# Reading a nanobody interface with a CbrC family protein

A glutamate, followed in its loop by an aspartate and a leucine, marked an acidic site on the target, a CbrC family protein from Eubacteriales. The binder was a 113-residue nanobody.

Target sequence: MIEKDDWRLRDDVEYLKNKEINPTDGEEITQYAKHLKKCIFCWEEVQDTPHQWWFIPEDLSCCICEECYNDFKELFNWKELDGYDIEWSQGDVKG

Starting nanobody: DVQLQASGGGSVQAGGSLRLSCVASQNTTPFLSVGWYRQVPGSQRERVALIFLTRIEYAGSVEGRFTISRDNAKNSIYLQMNNLKPEDSAVYYCRAALLEIYWGQGTQVTVSS

Modelled complex:
């Protein structure tokens, strides 16, 4: 459980409440969303690392690492895209 | 400031096809997210199709019948709608995003039995 006084919970992340947050990965960010450099919560740098999800709001204003997404998705009431099935299958990417 | 102009709606019999178009006024940086949404009076606006970065997503009710595409050279977003059903009748809105979200004015699609 995440405490309400978690050091990552600052005023500059409050705008993310009730937003739709879409899954992506480091390869997609580094190639197509180059303005996104670090997780907005913990400042982990974006890396093209296999088997790691990243998350981006609909306006592409920031990115969120997998750990922070899982820690805060309930607190922020984040919604995911419907109908897209991203599977870590035998190839590690939905194919 | 960006303006989106949607067109291509109209009336068609069930089983028919329509192609929606949406032209953006921006001609410099391509949007990283483009999509189509629809709304029936009295209901919430629902996402129909989305291109987000390299990924394409469809609502389950339209998967296999609708195809979203884009042409960055023409600043255009398309929705090809095949095998239309009466329940597809709605106002369709295009949407594009990069740091901000922009909506088109909508185009009416009416599918009759």
């Amino acid at each position: 459980m995440i405490e309400k006084d978690d050091w990552r919970l600052r005023d500059d992340v409050e705008y993310l409440k009730n937003k739709e947050i879409n899954p992506t990965d480091g390869e997609e960010i580094t190639q197509y969303a180059k303005h996104l450099k670090k997780c907005i919560f913990c400042w982990e740098e974006v890396q093209d690392t296999p088997h790691q999800w990243w998350f981006i709001p609909e306006d592409l204003s920031c990115c969120i690492c997998e750990e922070c997404y899982n820690d805060f998705k309930e607190l922020f009431n984040w919604k995911e895209l419907d109908g897209y099935d991203i599977e870590w299958s035998q190839g590690d990417v939905k194919g | 400031d960006v303006q989106l102009q949607a067109s291509g709606g109209g009336s068609v019999q069930a089983g028919g096809s329509l192609r929606l178009s949406c032209v953006a006024s921006q001609n410099t940086t391509p949007f990283l997210s483009v999509g189509w949404y629809r709304q029936v009076p009295g209901s919430q606006r629902e996402r129909v199709a989305l291109i987000f970065l390299t990924r394409i997503e469809y609502a389950g009710s339209v998967e296999g019948r609708f195809t979203i595409s884009r042409d960055n050279a023409k600043n255009s977003i398309y929705l090809q709608m095949n095998n239309l059903k009466p329940e597809d009748s709605a106002v369709y809105y295009c949407r594009a995003a990069l740091l901000e979200i922009y909506w088109g004015q909508g185009t009416q699609v009416t599918v009759s039995s």

Every structure and outcome here was a computed view of the interface, and none was measured in a lab. Residues are numbered sequentially along each chain, with no antibody numbering scheme. Each mutant was made from the running best, initially the starting nanobody, and mutations always refer to the binder.

## 1. T54W

T54W reduced predicted target engagement relative to the running best. In CDR2, binder Thr54 had hydrogen-bonded to target Glu28 and rested against target Tyr32. With tryptophan, the binder could not be placed reliably. The large ring probably fitted poorly where a small polar residue had served, and the mutation was dropped.

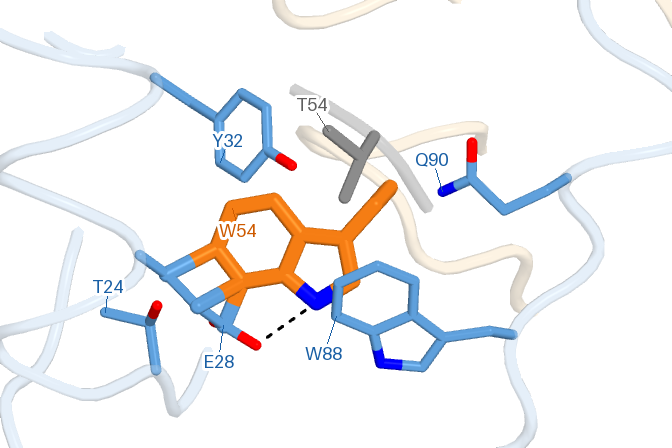
T54W near target Glu28 and Tyr32, with the old side chain gray, the new one orange and target residues blue. These views use one predicted model apiece and draw its polar contacts as dashes; the text counts only contacts that most of the models share.

## 2. L50F + L53R + E57G + A97V

With L50F + L53R + E57G + A97V, predicted binding went down. In CDR2, Leu50 had grazed target Leu81, Leu53 had lain against target Glu28 and Leu60, and Glu57 against target Asp82 and Tyr84. Ala97 in CDR3 had skimmed the target's Glu58 loop. No dependable complex emerged, and no single mutation could be blamed. The set was discarded.

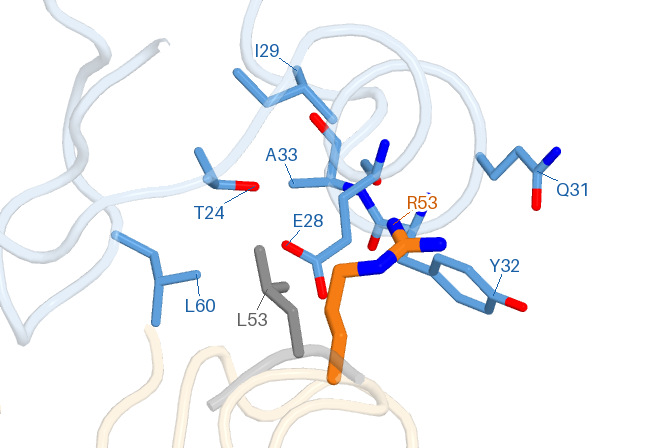
L53R, laid onto the earlier design's pose, near target Glu28, Tyr32 and Leu60.

## 3. S33L

The S33L mutant underperformed the running best in modelled binding. Ser33 in CDR1 had only brushed target Glu58 and Leu60, yet leucine left the docking uncertain. A bulky hydrocarbon may have been unwelcome beside the glutamate's carboxylate, and serine stayed.

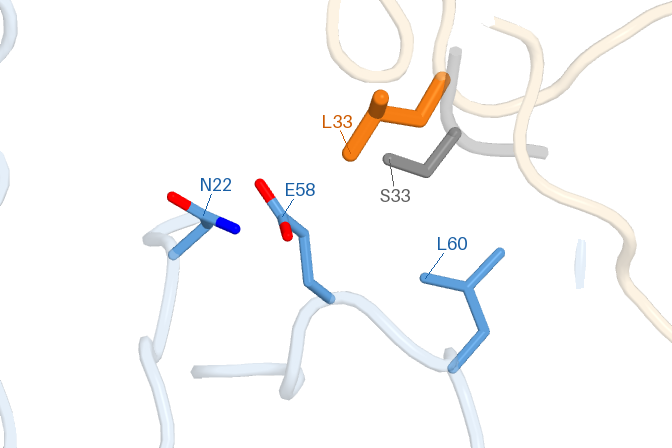
S33L beside target Asn22, Glu58 and Leu60.

## 4. F52W

F52W was predicted to make a far better binder than the running best. Phe52 in CDR2 had sat against target Asn22, Ile56 and Leu60. Tryptophan kept these partners, reached target Glu58 and hydrogen-bonded to target Thr24. Its larger ring and its NH donor, which phenylalanine lacks, plausibly suited this partly polar surface.

Binder Arg55 also gained a hydrogen bond to target Asn22, while binder Leu53 left target Leu60 and binder Glu57 left target Tyr84. This mutant became the running best.

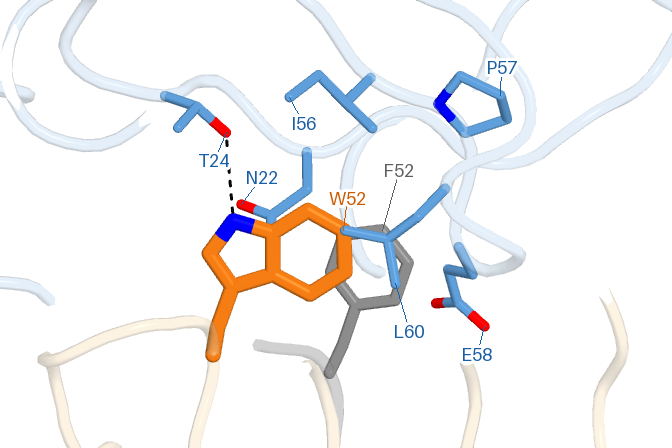
F52W among target Asn22, Thr24, Ile56, Glu58 and Leu60.

## 5. I101V

The predicted effect of I101V on engagement was a large reduction. Ile101 in CDR3 had leaned on target Asp59, and with valine no trustworthy arrangement was found. That contact alone hardly explained such a cost for removing one carbon. Isoleucine was retained.

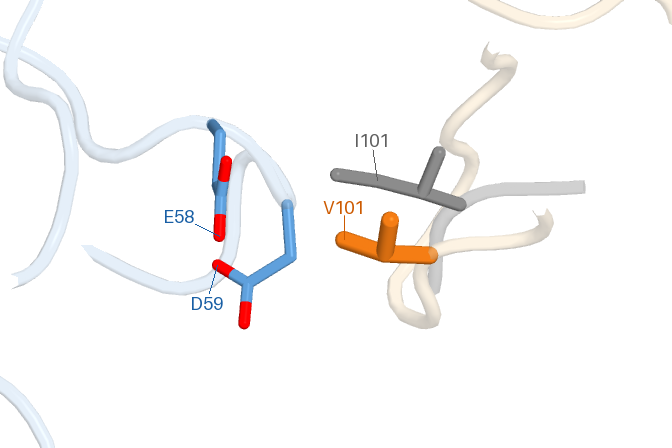
I101V next to target Glu58 and Asp59.

## 6. L50Y

Under L50Y, predicted binding stayed about where it was. Binder Leu50 had made glancing contact with target Asn22 and Leu81, whereas tyrosine just reached target Tyr84. The binder shifted, and its Arg55 lost the hydrogen bond to target Asn22. The ring apparently found no firmer seat, and it was not adopted.

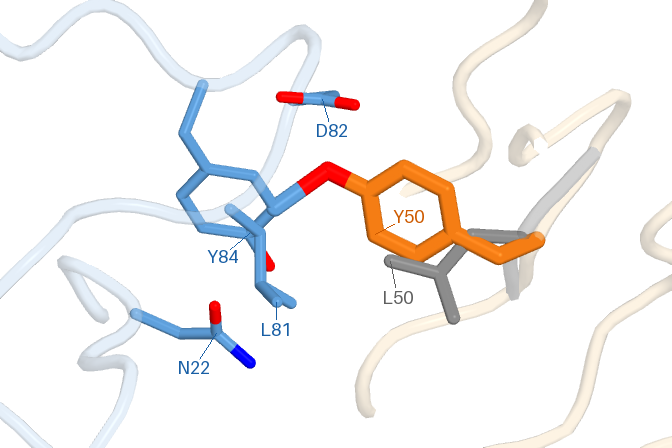
L50Y near target Asn22, Leu81 and Tyr84.

## 7. W52I + L53F + T54I + R55K

The W52I + L53F + T54I + R55K mutant fell far short of the running best in computed binding. This CDR2 stretch had supplied hydrogen bonds from Trp52 to target Thr24, from Thr54 to target Glu28, and from Arg55 to target Asn22 and the Pro23 backbone. Binder Leu53 had touched target Glu28 and Ala33.

The mutant had no credible docking. Isoleucine side chains cannot hydrogen-bond, which may have contributed, but the mutations could not be judged separately. All were dropped.

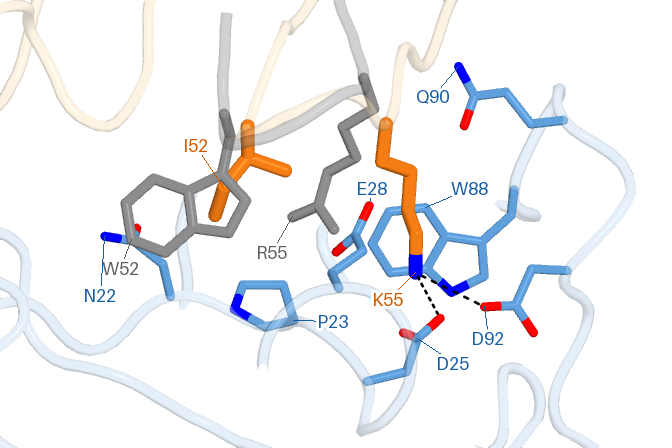
R55K and W52I near target Asn22, Pro23, Glu28 and Trp88.

## 8. E57A

E57A gave what was predicted to be a poorer binder. Binder Glu57 had rested on target Ile86, which alanine scarcely reached. Binder Arg55 traded its hydrogen bonds to target Asn22 and Pro23 for salt bridges with target Asp25 and Glu28, and binder Trp52 lost its bond to target Thr24. A long side chain here may have steadied CDR2, so glutamate stayed.

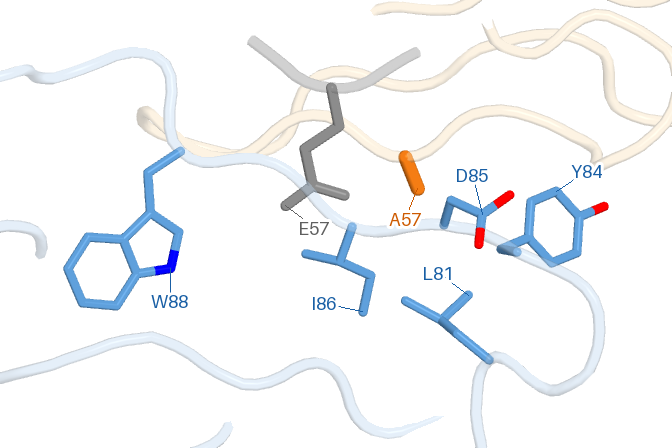
E57A near target Leu81, Ile86 and Trp88.

## 9. S33N

S33N improved predicted engagement relative to the running best. Where binder Ser33 had grazed target Leu60, asparagine hydrogen-bonded to the backbone of target Glu58. Its amide seemed to offer both the reach serine lacked and the polarity leucine lacked.

Binder Leu50 settled against target Leu81 and binder Leu53 against target Tyr32, although binder Arg55 lost its bond to target Asn22. The mutation was carried forward.

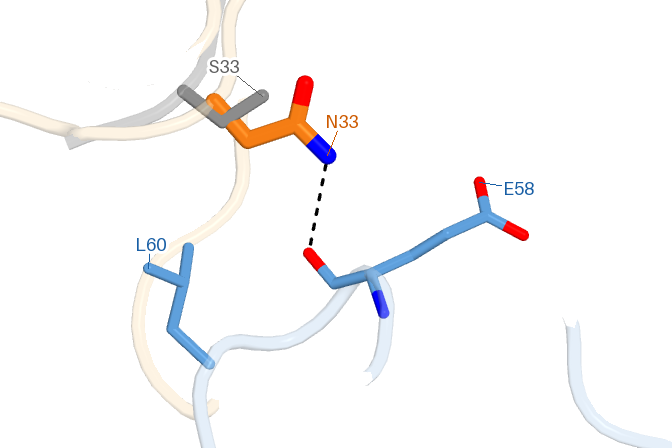
S33N beside target Glu58 and Leu60.

## 10. L32M

With L32M, predicted binding dropped sharply. Leu32 in CDR1 had nestled against target Ala33 and Leu60, and methionine left the complex without a reliable geometry. Both side chains are hydrophobic, so this patch perhaps preferred a compact, branched shape to a flexible chain. Leucine was kept.

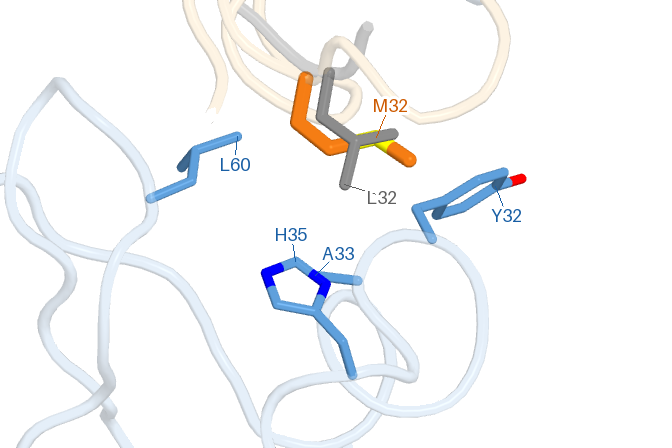
L32M near target Tyr32, Ala33 and Leu60.

## 11. T28D + L50Q + E57R + Y58W

The T28D + L50Q + E57R + Y58W mutant outperformed the running best in modelled binding. Position 28 in CDR1 made no lasting contact before or after. In CDR2, Gln50 touched target Leu81 more lightly than leucine had, while Arg57 kept target Ile86 and added Leu81. Binder Trp58 lay against target Glu87, which tyrosine had only skimmed. Binder Asn33 gained a hydrogen bond to the target Glu58 side chain.

Replacing a negative charge with a positive one may have suited this acidic surface, but no mutation could be credited alone. The whole set entered the running best.

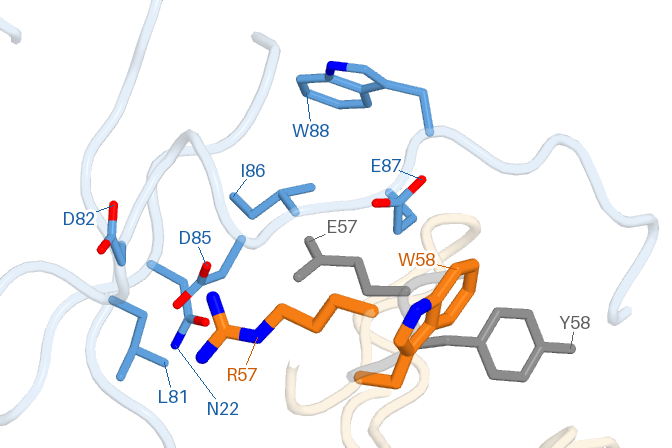
E57R and Y58W near target Leu81, Ile86 and Glu87.

## 12. N33A

N33A was expected to make a far poorer binder. Binder Asn33 had hydrogen-bonded to the backbone and side chain of target Glu58, whereas alanine merely brushed target Leu60. Binder Trp52 lost its bond to target Thr24, and binder Arg47 and Arg57 left target Leu81. New contacts, including binder Arg57 with target Asn22, apparently could not replace the amide, and asparagine stayed.

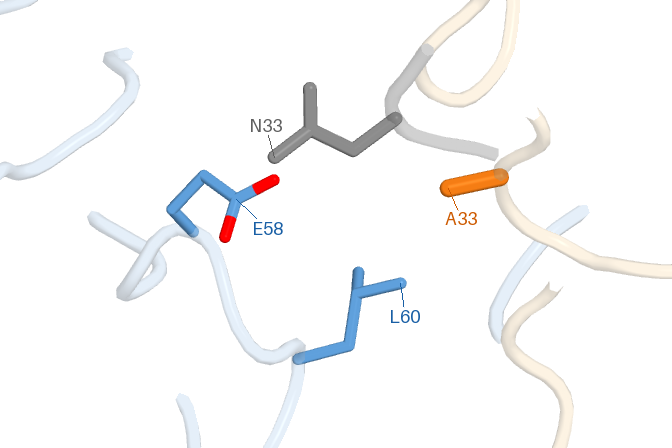
N33A beside target Glu58 and Leu60.

## 13. I56F

I56F left predicted engagement comparable to the running best. Binder Ile56 in CDR2 had lightly touched target Glu87, Trp88 and Ser89, and phenylalanine lay against target Val93. Binder Arg57 exchanged its contact with target Leu81 for a hydrogen bond to target Asn22. The changes seemed to balance, and the mutation was not kept.

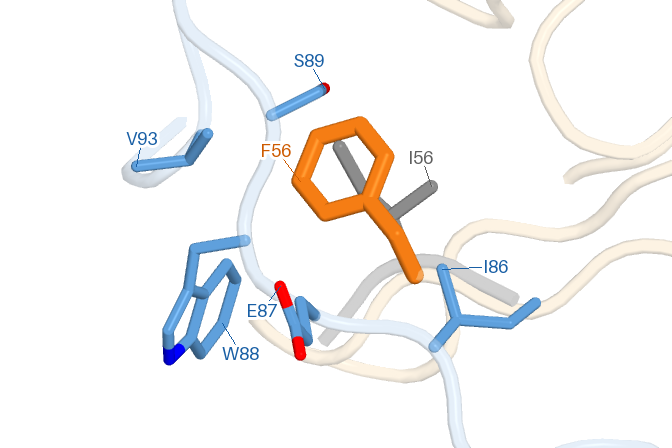
I56F near target Glu87, Trp88, Ser89 and Val93.

## 14. L99Q

Predicted binding went down steeply with L99Q. Leu99 in CDR3 had formed a backbone-to-backbone hydrogen bond with target Asp59, whereas glutamine lay against target His35 instead. The binder's Ile101 lost target Asp59, its Trp52 lost Thr24 and its Arg47 lost Leu81, despite some new CDR2 contacts. Leucine may have held CDR3 in the shape the backbone bond required, and it was retained.

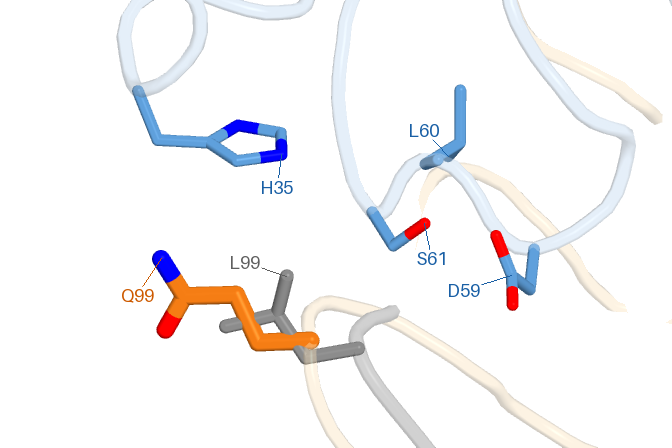
L99Q near target His35, Asp59 and Leu60.

## 15. Q50L + W52F + W58Y + L99G

The Q50L + W52F + W58Y + L99G mutant trailed the running best by a wide margin in computed binding. It restored the starting residues at three CDR2 positions and put flexible glycine in CDR3, and no convincing complex resulted. Binder Gln50 had been peripheral, but Trp52 had bonded to target Thr24, Trp58 had met target Glu87 and Leu99 had paired with target Asp59. Earlier mutants made positions 52 and 99 suspects, without settling the blame. The set was rejected.

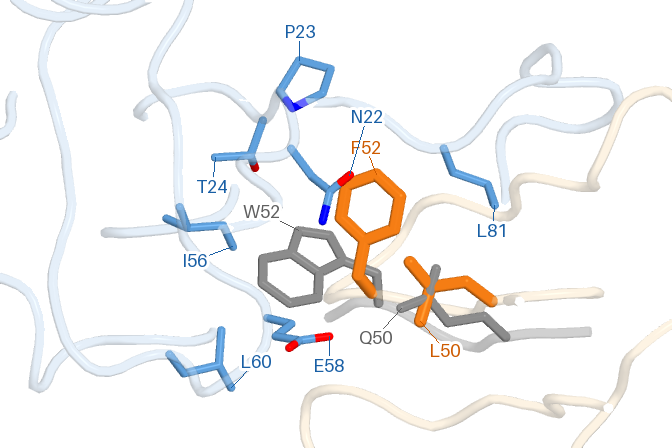
W52F and Q50L near target Asn22, Thr24, Glu58 and Leu81.

## 16. L98Q

L98Q was predicted to yield a much poorer binder. Leu98 in CDR3 had only grazed target His35, Asp59 and Leu60, and glutamine held no stable contact. As with L99Q, the binder's Ile101, Trp52 and Arg47 lost target Asp59, Thr24 and Leu81, respectively. Such light direct contact suggested that this leucine mattered by supporting the loop, and it stayed.

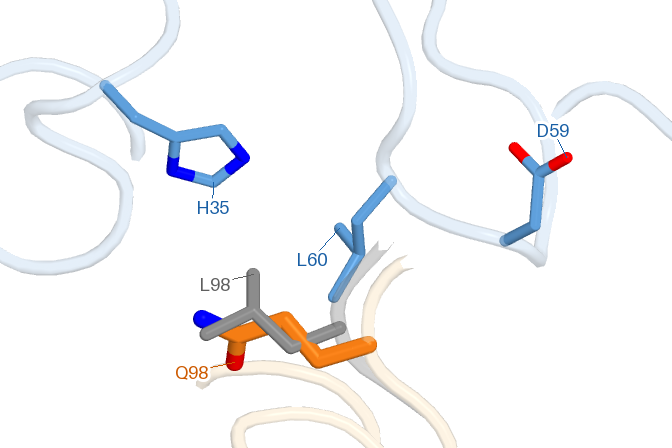
L98Q near target His35, Asp59 and Leu60.

## 17. N33G

N33G greatly reduced predicted engagement. Glycine lost the hydrogen bonds that binder Asn33 had made to target Glu58 and hardly touched target Leu60. The binder shifted, its Arg47 and Gln50 meeting target Trp88, while its Trp52 traded target Thr24 for the Glu58 backbone. As with alanine, the missing amide was the likely cause, and the mutation was dropped.

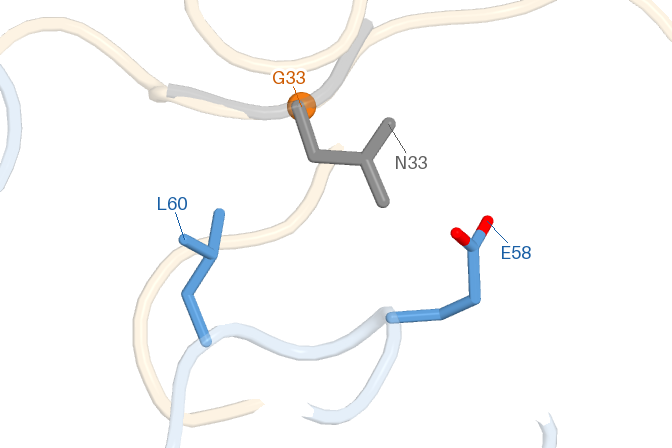
N33G beside target Glu58 and Leu60.

## 18. L53V

With L53V, predicted binding held roughly steady. Valine in CDR2 met target Glu28 and Tyr32, just as leucine had. Binder Thr54 added contact with target Glu28, and binder Arg57 a hydrogen bond to target Asn22. Either branched hydrophobic residue seemed sufficient, and the running best was unchanged.

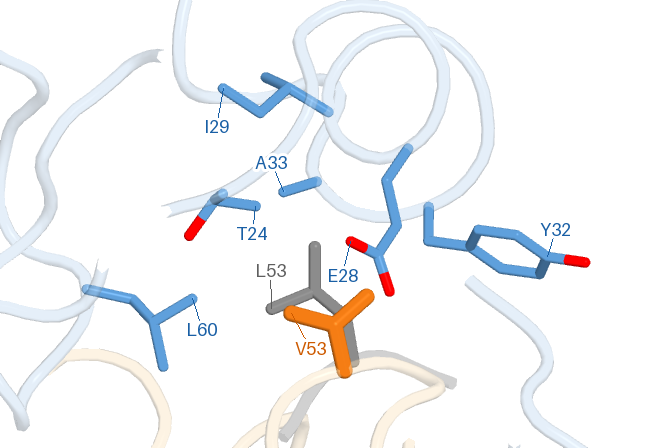
L53V near target Glu28, Tyr32 and Leu60.

## The final design and what the target wanted

The best design overall was mutant 11, carrying T28D + S33N + L50Q + F52W + E57R + Y58W. It had a confidently modelled interface and far better predicted binding than the start.

Final nanobody: DVQLQASGGGSVQAGGSLRLSCVASQNDTPFLNVGWYRQVPGSQRERVAQIWLTRIRWAGSVEGRFTISRDNAKNSIYLQMNNLKPEDSAVYYCRAALLEIYWGQGTQVTVSS

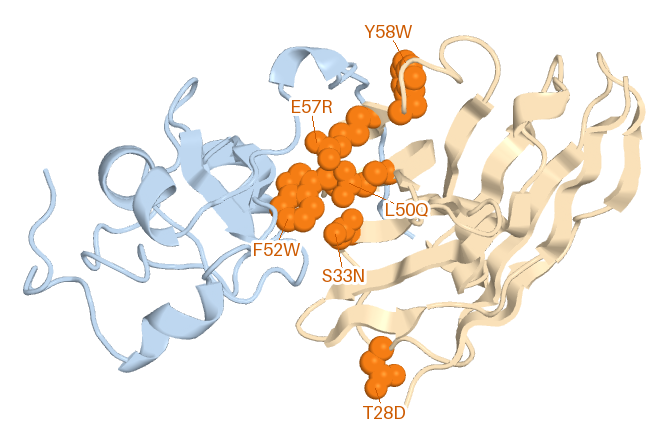
The whole final complex, with the target pale blue, the binder pale orange and side chains that differ from the start as orange spheres.

The predictions favored a binder gathered around the target's Glu58, Asp59 and Leu60. On the binder, that meant tryptophan at 52, covering this surface and bonding to target Thr24, and asparagine at 33, bonding to target Glu58. Binder Arg95 formed a salt bridge with the same glutamate, and framework Arg47 formed one with target Glu20, though neither arginine was varied.

They also favored branched hydrophobic residues at binder Leu32, Leu98, Leu99 and Ile101, small polar Thr54 facing target Glu28, and a long side chain at binder position 57 beside target Ile86. Binder positions 50, 53 and 56 tolerated the single substitutions tried, while Asp28, Gln50, Arg57 and Trp58 were supported only as a group.

The changes to avoid, by these predictions, were a large ring at binder position 54, leucine, alanine or glycine at 33, alanine at 57, and glutamine at 98 or 99. Even the conservative L32M and I101V carried large predicted costs.